# Designing a minibinder for a PsbP C-terminal domain-containing protein

The target is a PsbP C-terminal domain-containing protein from Bacteroidota.

Target sequence: MKKLTGLIKNNRFLTIICLSIVLMSFDTELKERKVLNGKLSLLLPSSFTLMDNATLLVKYPNVGNRPNEVYTNAIGSVNVAFNHTPNALKESELPQVKEAIKAQLSGTKGVSIINTSETQINNSNYVTVEFISKAIDTEIYNKMFITVLDGKLLLGTFNCKKGDLDEWKSISVKIVNSIKK

Starting binder sequence: MTFEEFFEELEDMTPDEFLEFQKEFDEEFEKLSKRSNGLDGLLAVIALLILFMILNQRYFWKPDE

This is the structural model for those sequences.
Amino acid sequence: MKKLTGLIKNNRFLTIICLSIVLMSFDTELKERKVLNGKLSLLLPSSFTLMDNATLLVKYPNVGNRPNEVYTNAIGSVNVAFNHTPNALKESELPQVKEAIKAQLSGTKGVSIINTSETQINNSNYVTVEFISKAIDTEIYNKMFITVLDGKLLLGTFNCKKGDLDEWKSISVKIVNSIKK
Amino acid sequence: MTFEEFFEELEDMTPDEFLEFQKEFDEEFEKLSKRSNGLDGLLAVIALLILFMILNQRYFWKPDE
């Protein structure tokens, strides 16, 4: 037992220290990043880096569905990925996109839908989708955001372990709500 | 074939079998994506992007703790 047991019962000092530690744990620094060759900006944690091509090929071995860019933390456990494809998309089609994604996920084994929504972010229309997907030994939280970028499909995702959501849920909201085209 | 039948077939594959399937499918997917027009083609592309994202998480998600 540490000598500080008596001082711990002087709860004003300990309470201030514990609150400071807790606040530091939730105080992830977000910085503006320009992504997709400047076509999009958003806030990302300052510690996130662009995944290099060698790592991208290993983690996303499927060429046709490999994201254009992935921003990730040091150990690869929290990711923001962007697929910007040549497929034409109009904002008027987003409601049908939402319904199609909802139907697909409802029929997919190992997936649990949390939410599907149409929303505006900084004057642009999005479909947002949240779901849990089963992986090896863990469950993955996914927050997708789908919109039009240069008249084409942009599909972006934030993901982390479901078990890390207490830390990352509010941060993921800030990330997505910061998106500017 | 339904999405459920297709998905169950994919679930029985080993990771190596899945990679070979994806390689053949990528070639056909690229051709389909270039030829597809209208909403139905777009929805097919989106469905495949999401399907492979889910399967990629299932087979290749390995964070360092």

All structures and binding effects described here are computed, not measured.

## Candidate 1

Phe7Tyr, Asp26Ile and Phe29Met alter the binder's first two helices. Phe7 rests on target Thr108 and Lys109, Asp26 hydrogen-bonds to target Asn62, and Phe29 grazes target Gly64. The mutations are expected to leave binding about as is.

Tyr7 keeps only the Lys109 contact, Ile26 meets Gly64, and Met29 finds no lasting partner. These positions appear tolerant, and the starting design remains the parent sequence.

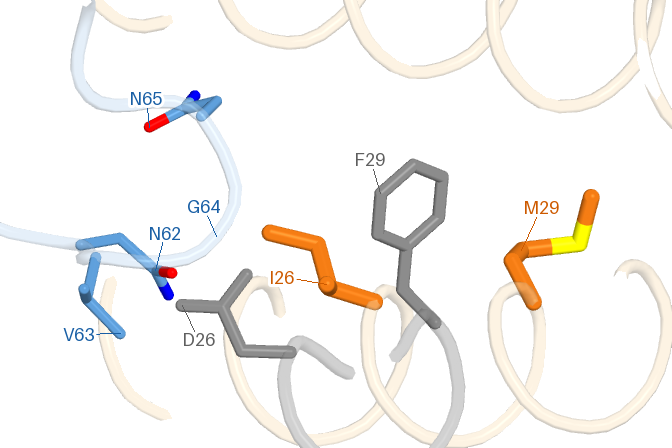
Asp26Ile and Phe29Met near target Asn62, Gly64 and Asn65, with old side chains gray, new ones orange and target residues blue. Throughout, dashed lines are the polar contacts of just the one model drawn; the text counts only contacts that most of the models share.

## Candidate 2

Leu39Hisreplaces a helix 3 leucine lying against target Glu93 and Gln96. Ala47Ser changes a residue whose backbone bonds to target Gln104, and Asp64Tyr a tail residue paired with target Ile75. Introduce these and what you get is a predicted decline in binding.

His39 and Ser47 add hydrogen bonds to Glu93 and Gln104, and Tyr64 spreads over more surface, but binder Leu42 loses target Leu153. Polar groups must shed water to bind, so the new bonds may not repay their cost. The mutations are dropped.

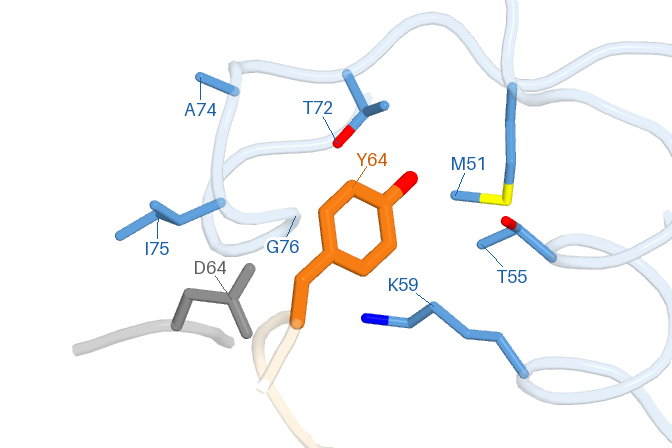
Asp64Tyr near target Thr55, Ala74, Ile75 and Gly76, with the old binder laid onto the new pose.

## Candidate 3

Glu11Gln removes a helix 1 charge paired with target Lys109, while Gln22Glu adds one in helix 2 beside target Asn62. Once both are in the sequence, predicted affinity is essentially unchanged.

Gln11 bonds to the Lys109 backbone, and Glu22 bonds to Asn62 and target Asn65. The salt bridge seems replaceable, as exposed ion pairs often are. The parent sequence stays.

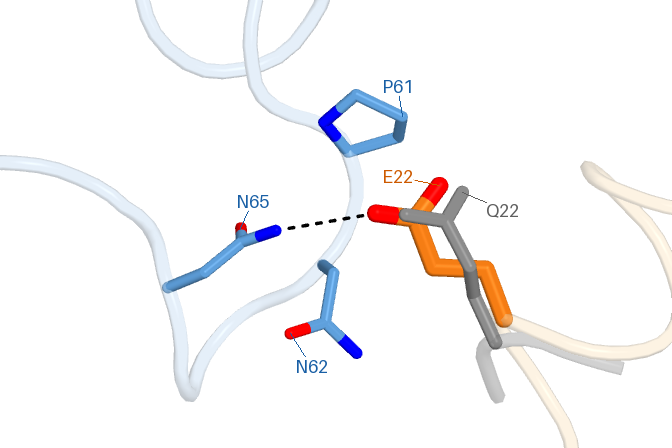
Gln22Glu beside target Pro61, Asn62 and Asn65.

## Candidate 4

Glu4Thr alters a helix 1 residue that brushes target Gly107. In helix 3, Leu39Thr shortens the side chain against target Glu93 and Gln96, and Gln57Tyr replaces an amide bonded to target Ser133 and Asn142. The set is expected to weaken binding greatly.

No reliable bound arrangement emerges, so the new contacts are unknown. Lost leucine packing or a ring in a site suited to glutamine could be responsible. None is kept.

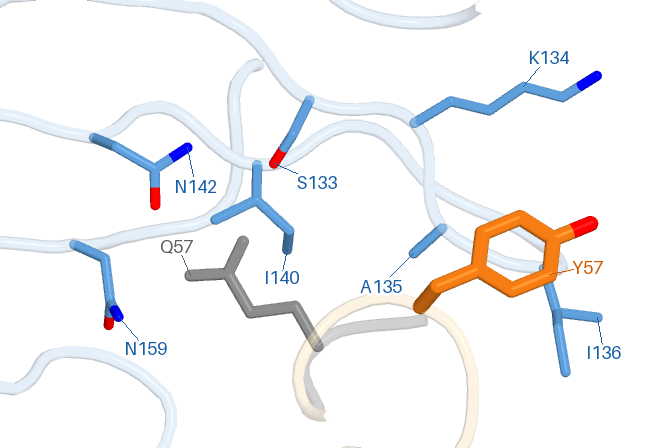
The Gln57Tyr site, with target Ser133, Ile140 and Asn142.

## Candidate 5

Glu11Ala removes the salt bridge to target Lys109. Late in helix 3, Arg58Tyr replaces a donor to that lysine's backbone, and Phe60Leu shrinks the side chain on target Pro61. Introduce them and the prediction shows no real shift in binding.

Ala11 loses touch with the target, Tyr58 settles against target Lys134 and Ala135, and Leu60 still covers Pro61. Neither the salt bridge nor the ring at 60 looks essential. The parent sequence is retained.

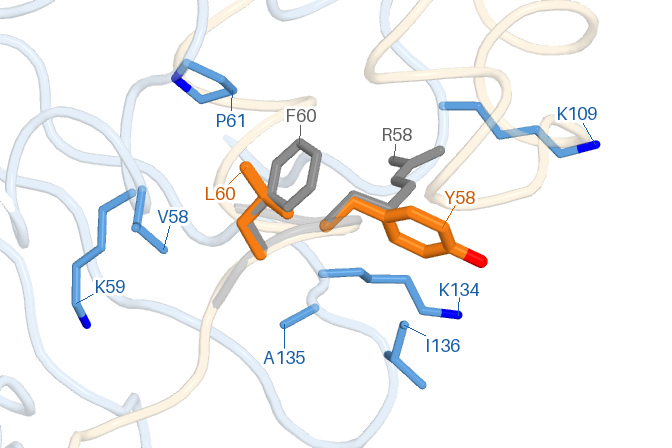
Arg58Tyr and Phe60Leu with target Pro61, Lys109, Lys134 and Ala135.

## Candidate 6

Gln22Gly removes the side chain against target Asn62, Ser36Ala changes a loop residue skimming target Asn87, and Phe60Asn replaces the ring on target Pro61. With these in the sequence, computed affinity is higher.

Gly22 bonds to Asn62 through its backbone, and Ala36 remains marginal. Asn60 hydrogen-bonds to the backbone of target Val58 and Lys59, which neither phenylalanine nor leucine side chains can do. That may explain the gain, although the mutations are not separated. This becomes the parent sequence.

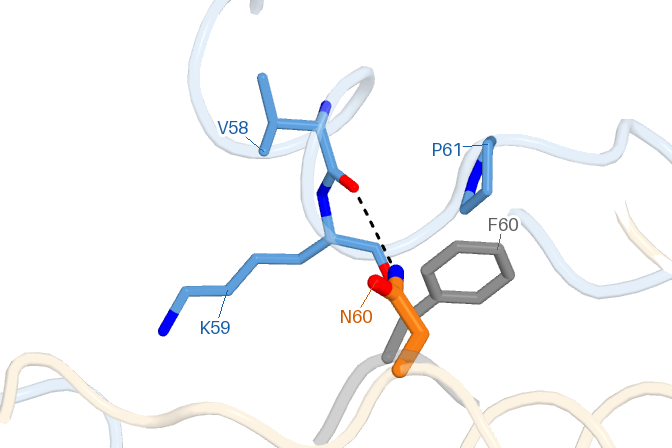
Phe60Asn beside target Val58, Lys59 and Pro61.

## Candidate 7

Gly22Ser and Ala47Asp enlarge residues whose backbones bond to target Asn62 and Gln104, respectively. Gln57Tyr again replaces the partner of target Ser133 and Asn142. Together they are expected to weaken binding.

Both backbone bonds survive, but Tyr57 exchanges its two partners for target Asn159, and binder Asn60 loses its bonds to the target backbone. The ring probably disrupts this polar network, though placing a charge at 47 may also cost something. The candidate is set aside.

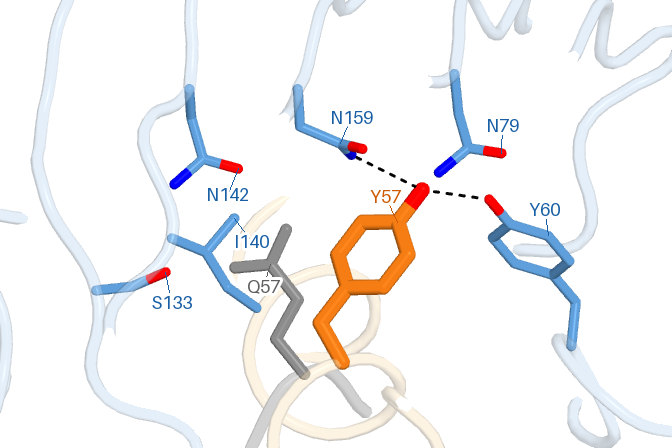
Gln57Tyr among target Ser133, Ile140, Asn142 and Asn159.

## Candidate 8

Ile54Val trims a helix 3 side chain nestled against target Thr108, Val111 and Phe131. Pro63Lys replaces a tail proline on target Ser77. Introduce the pair and modelled binding hardly shifts.

Val54 keeps all three neighbours, suggesting that a smaller branched hydrophobe suffices, while Lys63 moves to target Val58. Neither is carried forward.

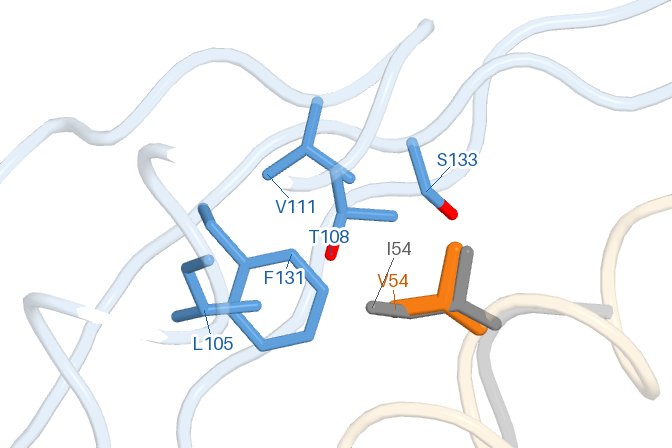
Ile54Val against target Thr108, Val111 and Phe131.

## Candidate 9

Ala47Glu, Ile50Tyr and Asn56Ile all lie in helix 3. Ala47 bonds through its backbone to target Gln104, Ile50 fits among target Ile101, Gln104 and Met144, and Asn56 bonds to the target Lys59 backbone. Once these mutations are in, predicted affinity is far lower.

Glu47 and Tyr50 both hydrogen-bond to Gln104, and Ile56 trades its bond for contact with target Tyr60. Binder Met53 and Ile54 lose target Met144 and Thr108, respectively. A bulky, polar-tipped ring may crowd this largely hydrophobic site and disturb neighbouring packing. All three are discarded.

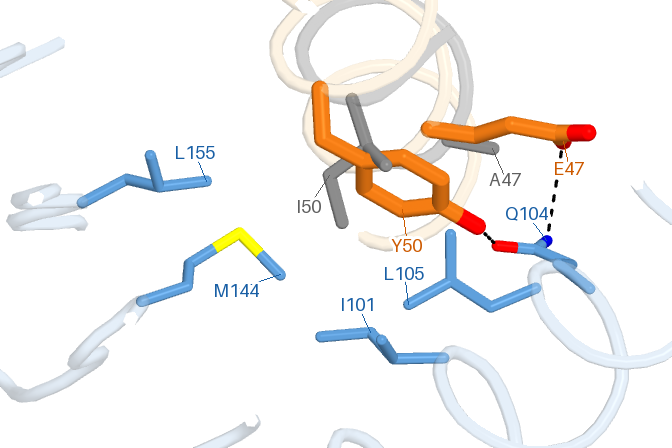
Ile50Tyr and Ala47Glu near target Ile101, Gln104, Leu105 and Met144.

## Candidate 10

Phe7Leu and Glu11Gln return to helix 1, where Phe7 now touches target Gln104 and Glu11 only skirts target Thr108 and Lys109. They are expected to leave binding much as it is.

Leu7 has no persistent contact, and Gln11 bonds to the Lys109 backbone. This helix again seems to contribute little, and the parent sequence stands.

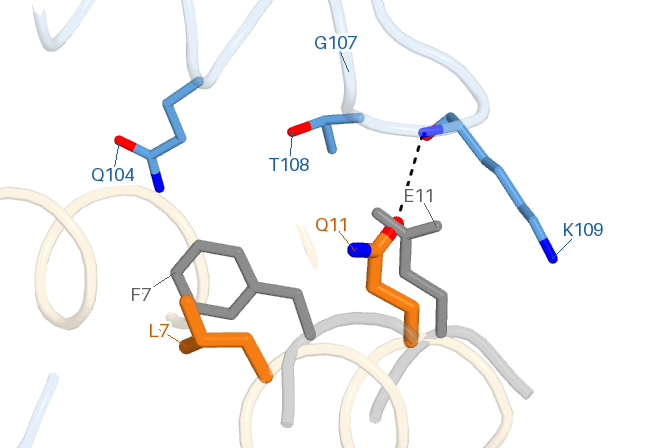
Glu11Gln and Phe7Leu near target Gln104, Thr108 and Lys109.

## Candidate 11

Ser33Lys lengthens a helix 2 residue bonded to target Asn87. In helix 3, Leu42Val and Ile46Leu reshape side chains that share target Leu153, with Leu42 also touching target Leu89, and Ile46 target Val97 and Ile101. Introduce these and what you get is a predicted improvement in binding.

Lys33 reaches the target Gly64 backbone while holding Asn87 through its own backbone. Val42 meets Asn87 and Leu153, and Leu46 spans Ile101, Leu153 and target Leu155. A better hydrophobic fit, the added bond, or both could account for the gain. All three enter the parent sequence.

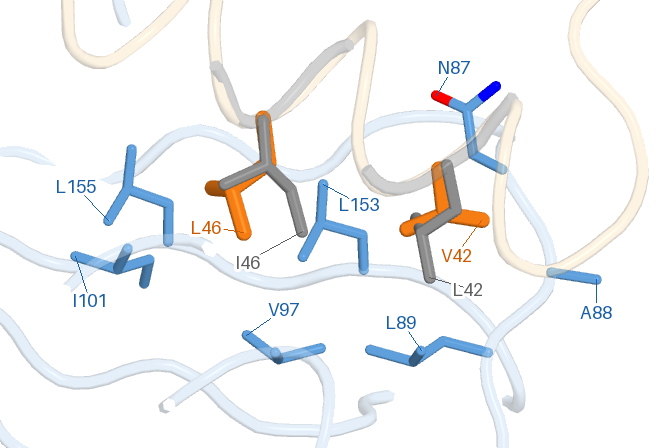
Leu42Val and Ile46Leu with target Asn87, Ile101, Leu153 and Leu155.

## Candidate 12

Glu11Gln neutralizes a residue now bonded to the target Lys109 backbone. In the tail, Lys62Asn alters a backbone partner of target Lys59, and Pro63Lys removes the proline on target Ser77. With all three present, computed affinity is about the same.

Gln11 reproduces the glutamate's contacts, while Asn62 and Lys63 scarcely engage the target. A new salt bridge from binder Asp64 to Lys59 may offset those losses. The parent sequence is unchanged.

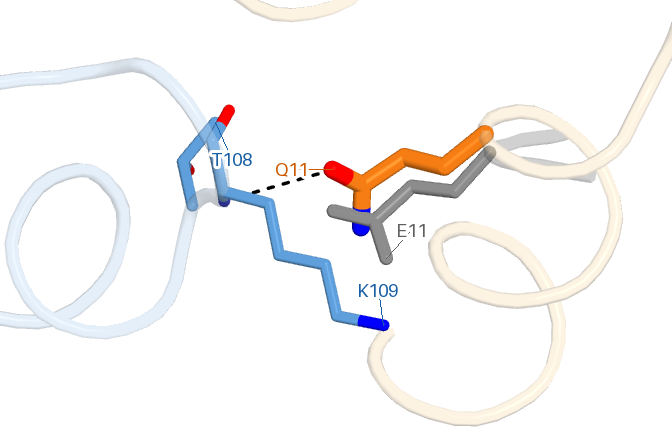
Glu11Gln beside target Thr108 and Lys109.

## Candidate 13

Met53His replaces a helix 3 side chain lying on target Phe131, Met144 and Thr157. Pro63Lys again changes the residue on target Ser77, and Glu65Gln neutralizes the last residue, loosely near target Lys59 and Ile75. The combination is expected to improve binding.

His53 keeps the Met144 contact and hydrogen-bonds to target Asn142, plausibly suiting a border between nonpolar and polar surface. The tail rearranges: the Lys63 backbone bonds to target Asp137 and Lys161, and the Gln65 backbone to Lys161. Pro63Lys has appeared twice without a predicted gain, so it probably does not act alone. This is the new parent sequence.

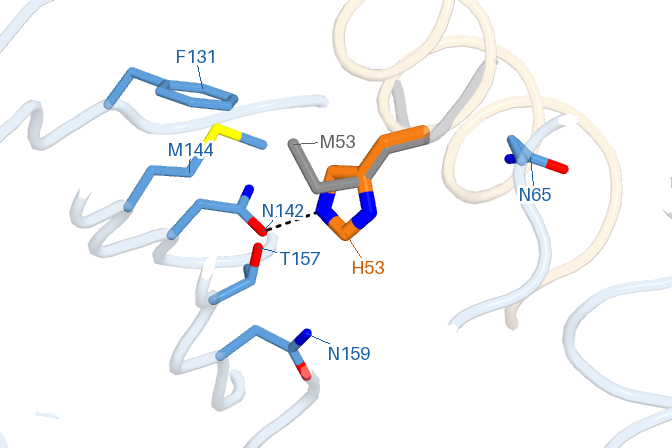
Met53His among target Phe131, Asn142, Met144 and Thr157.

## Candidate 14

Asn56Ile removes a donor to the target Lys59 backbone. Arg58Glu reverses the charge of a residue bonded to the backbones of target Lys109 and Lys134, and Lys62Val shortens a tail residue on target Ile136. Introduce them and modelled binding declines.

Ile56 rests on target Pro61, Glu58 on target Ala135, and Val62 hardly reaches Ile136. Binder Asn60 and Trp61 also lose bonds to the target backbone. Candidate 5 tolerates losing the Asn56 bond and the arginine, so cumulative damage to the network is the likelier explanation. The mutations are dropped.

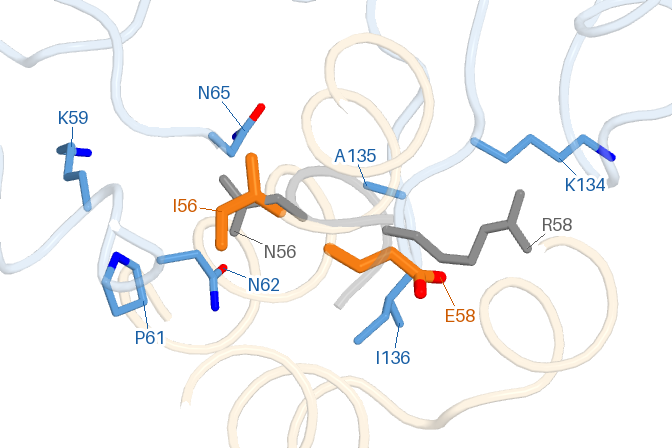
Asn56Ile and Arg58Glu with target Lys59, Pro61, Lys134 and Ala135.

## Candidate 15

Phe7Leu removes the helix 1 ring touching target Gln104, and Thr14Asp changes a loop residue with no stable target partner. Once both are in the sequence, predicted affinity is higher.

Neither new residue holds on to the target, so the contacts do not explain the gain. Phe7Leu brings no predicted benefit in candidate 10, which hints at Asp14 or the altered background without proving either. Both join the parent sequence.

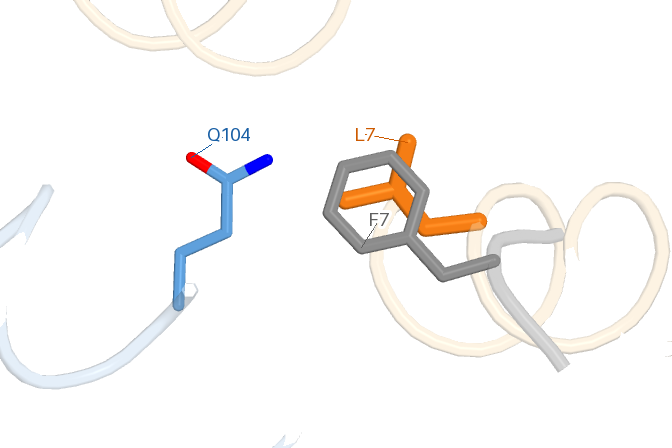
Phe7Leu near target Gln104.

## Candidate 16

Ala47Leu enlarges the helix 3 residue bonded to target Gln104. Ile54Val trims the contact with target Thr108, Val111 and Phe131, and Asn56Tyr replaces the amide bonded to the target Lys59 backbone. The three are expected to weaken binding.

Leu47 adds contacts with target Ala100 and Ile101, Val54 loses Thr108, and Tyr56 still bonds to Lys59. Binder Ile50 separates from Gln104. Since Val54 is tolerated in candidate 8, the extra bulk at 47 or 56 is more suspect. The parent sequence stays.

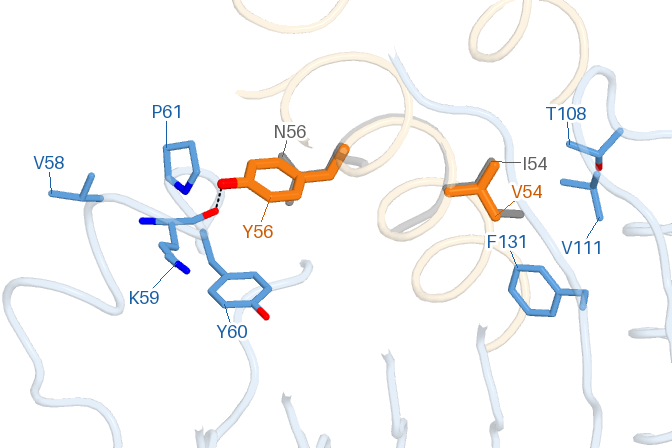
Ile54Val and Asn56Tyr with target Lys59, Thr108, Val111 and Phe131.

## What the predictions favor

The best design is candidate 15, which accumulates the mutations of candidates 6, 11, 13 and 15. It is predicted to bind far better than the starting design, with a confidently modelled interface.

Final binder sequence: MTFEEFLEELEDMDPDEFLEFGKEFDEEFEKLKKRANGLDGVLAVLALLILFHILNQRYNWKKDQ

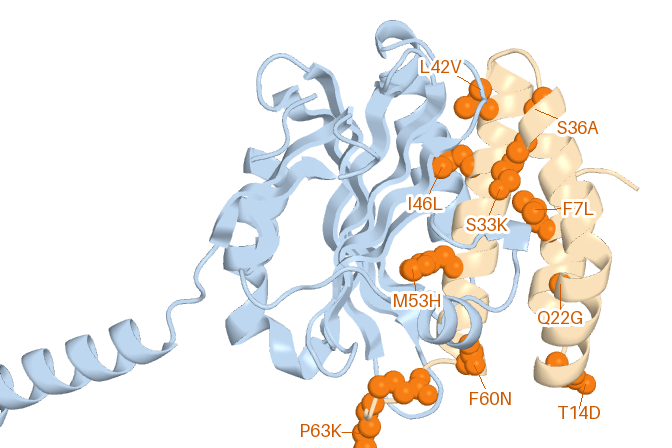
The whole final complex, with the target pale blue, the binder pale orange and side chains that differ from the start as orange spheres.

Binder helix 3 carries most of the interface. The predictions favor aliphatic side chains at 39, 42, 43, 46, 49, 50 and 54, covering a target surface that includes Val97, Ile101, Phe131, Met144, Leu153 and Leu155. Further along, they favor hydrogen-bonding residues: His53 and Gln57 for target Asn142 and Ser133, and Asn56, Arg58 and Asn60 for the target backbone. Lys33 and the tail's backbone add bonds at the edges, while positions 7 and 11 are permissive.

Every candidate that enlarges Ala47, makes Leu39 polar, puts tyrosine at 50 or 57, or replaces Asn56 has weaker predicted binding. These mutations always come with others, so none is individually proven harmful, but the predictions favor avoiding them and preserving close hydrophobic packing beside an intact polar network.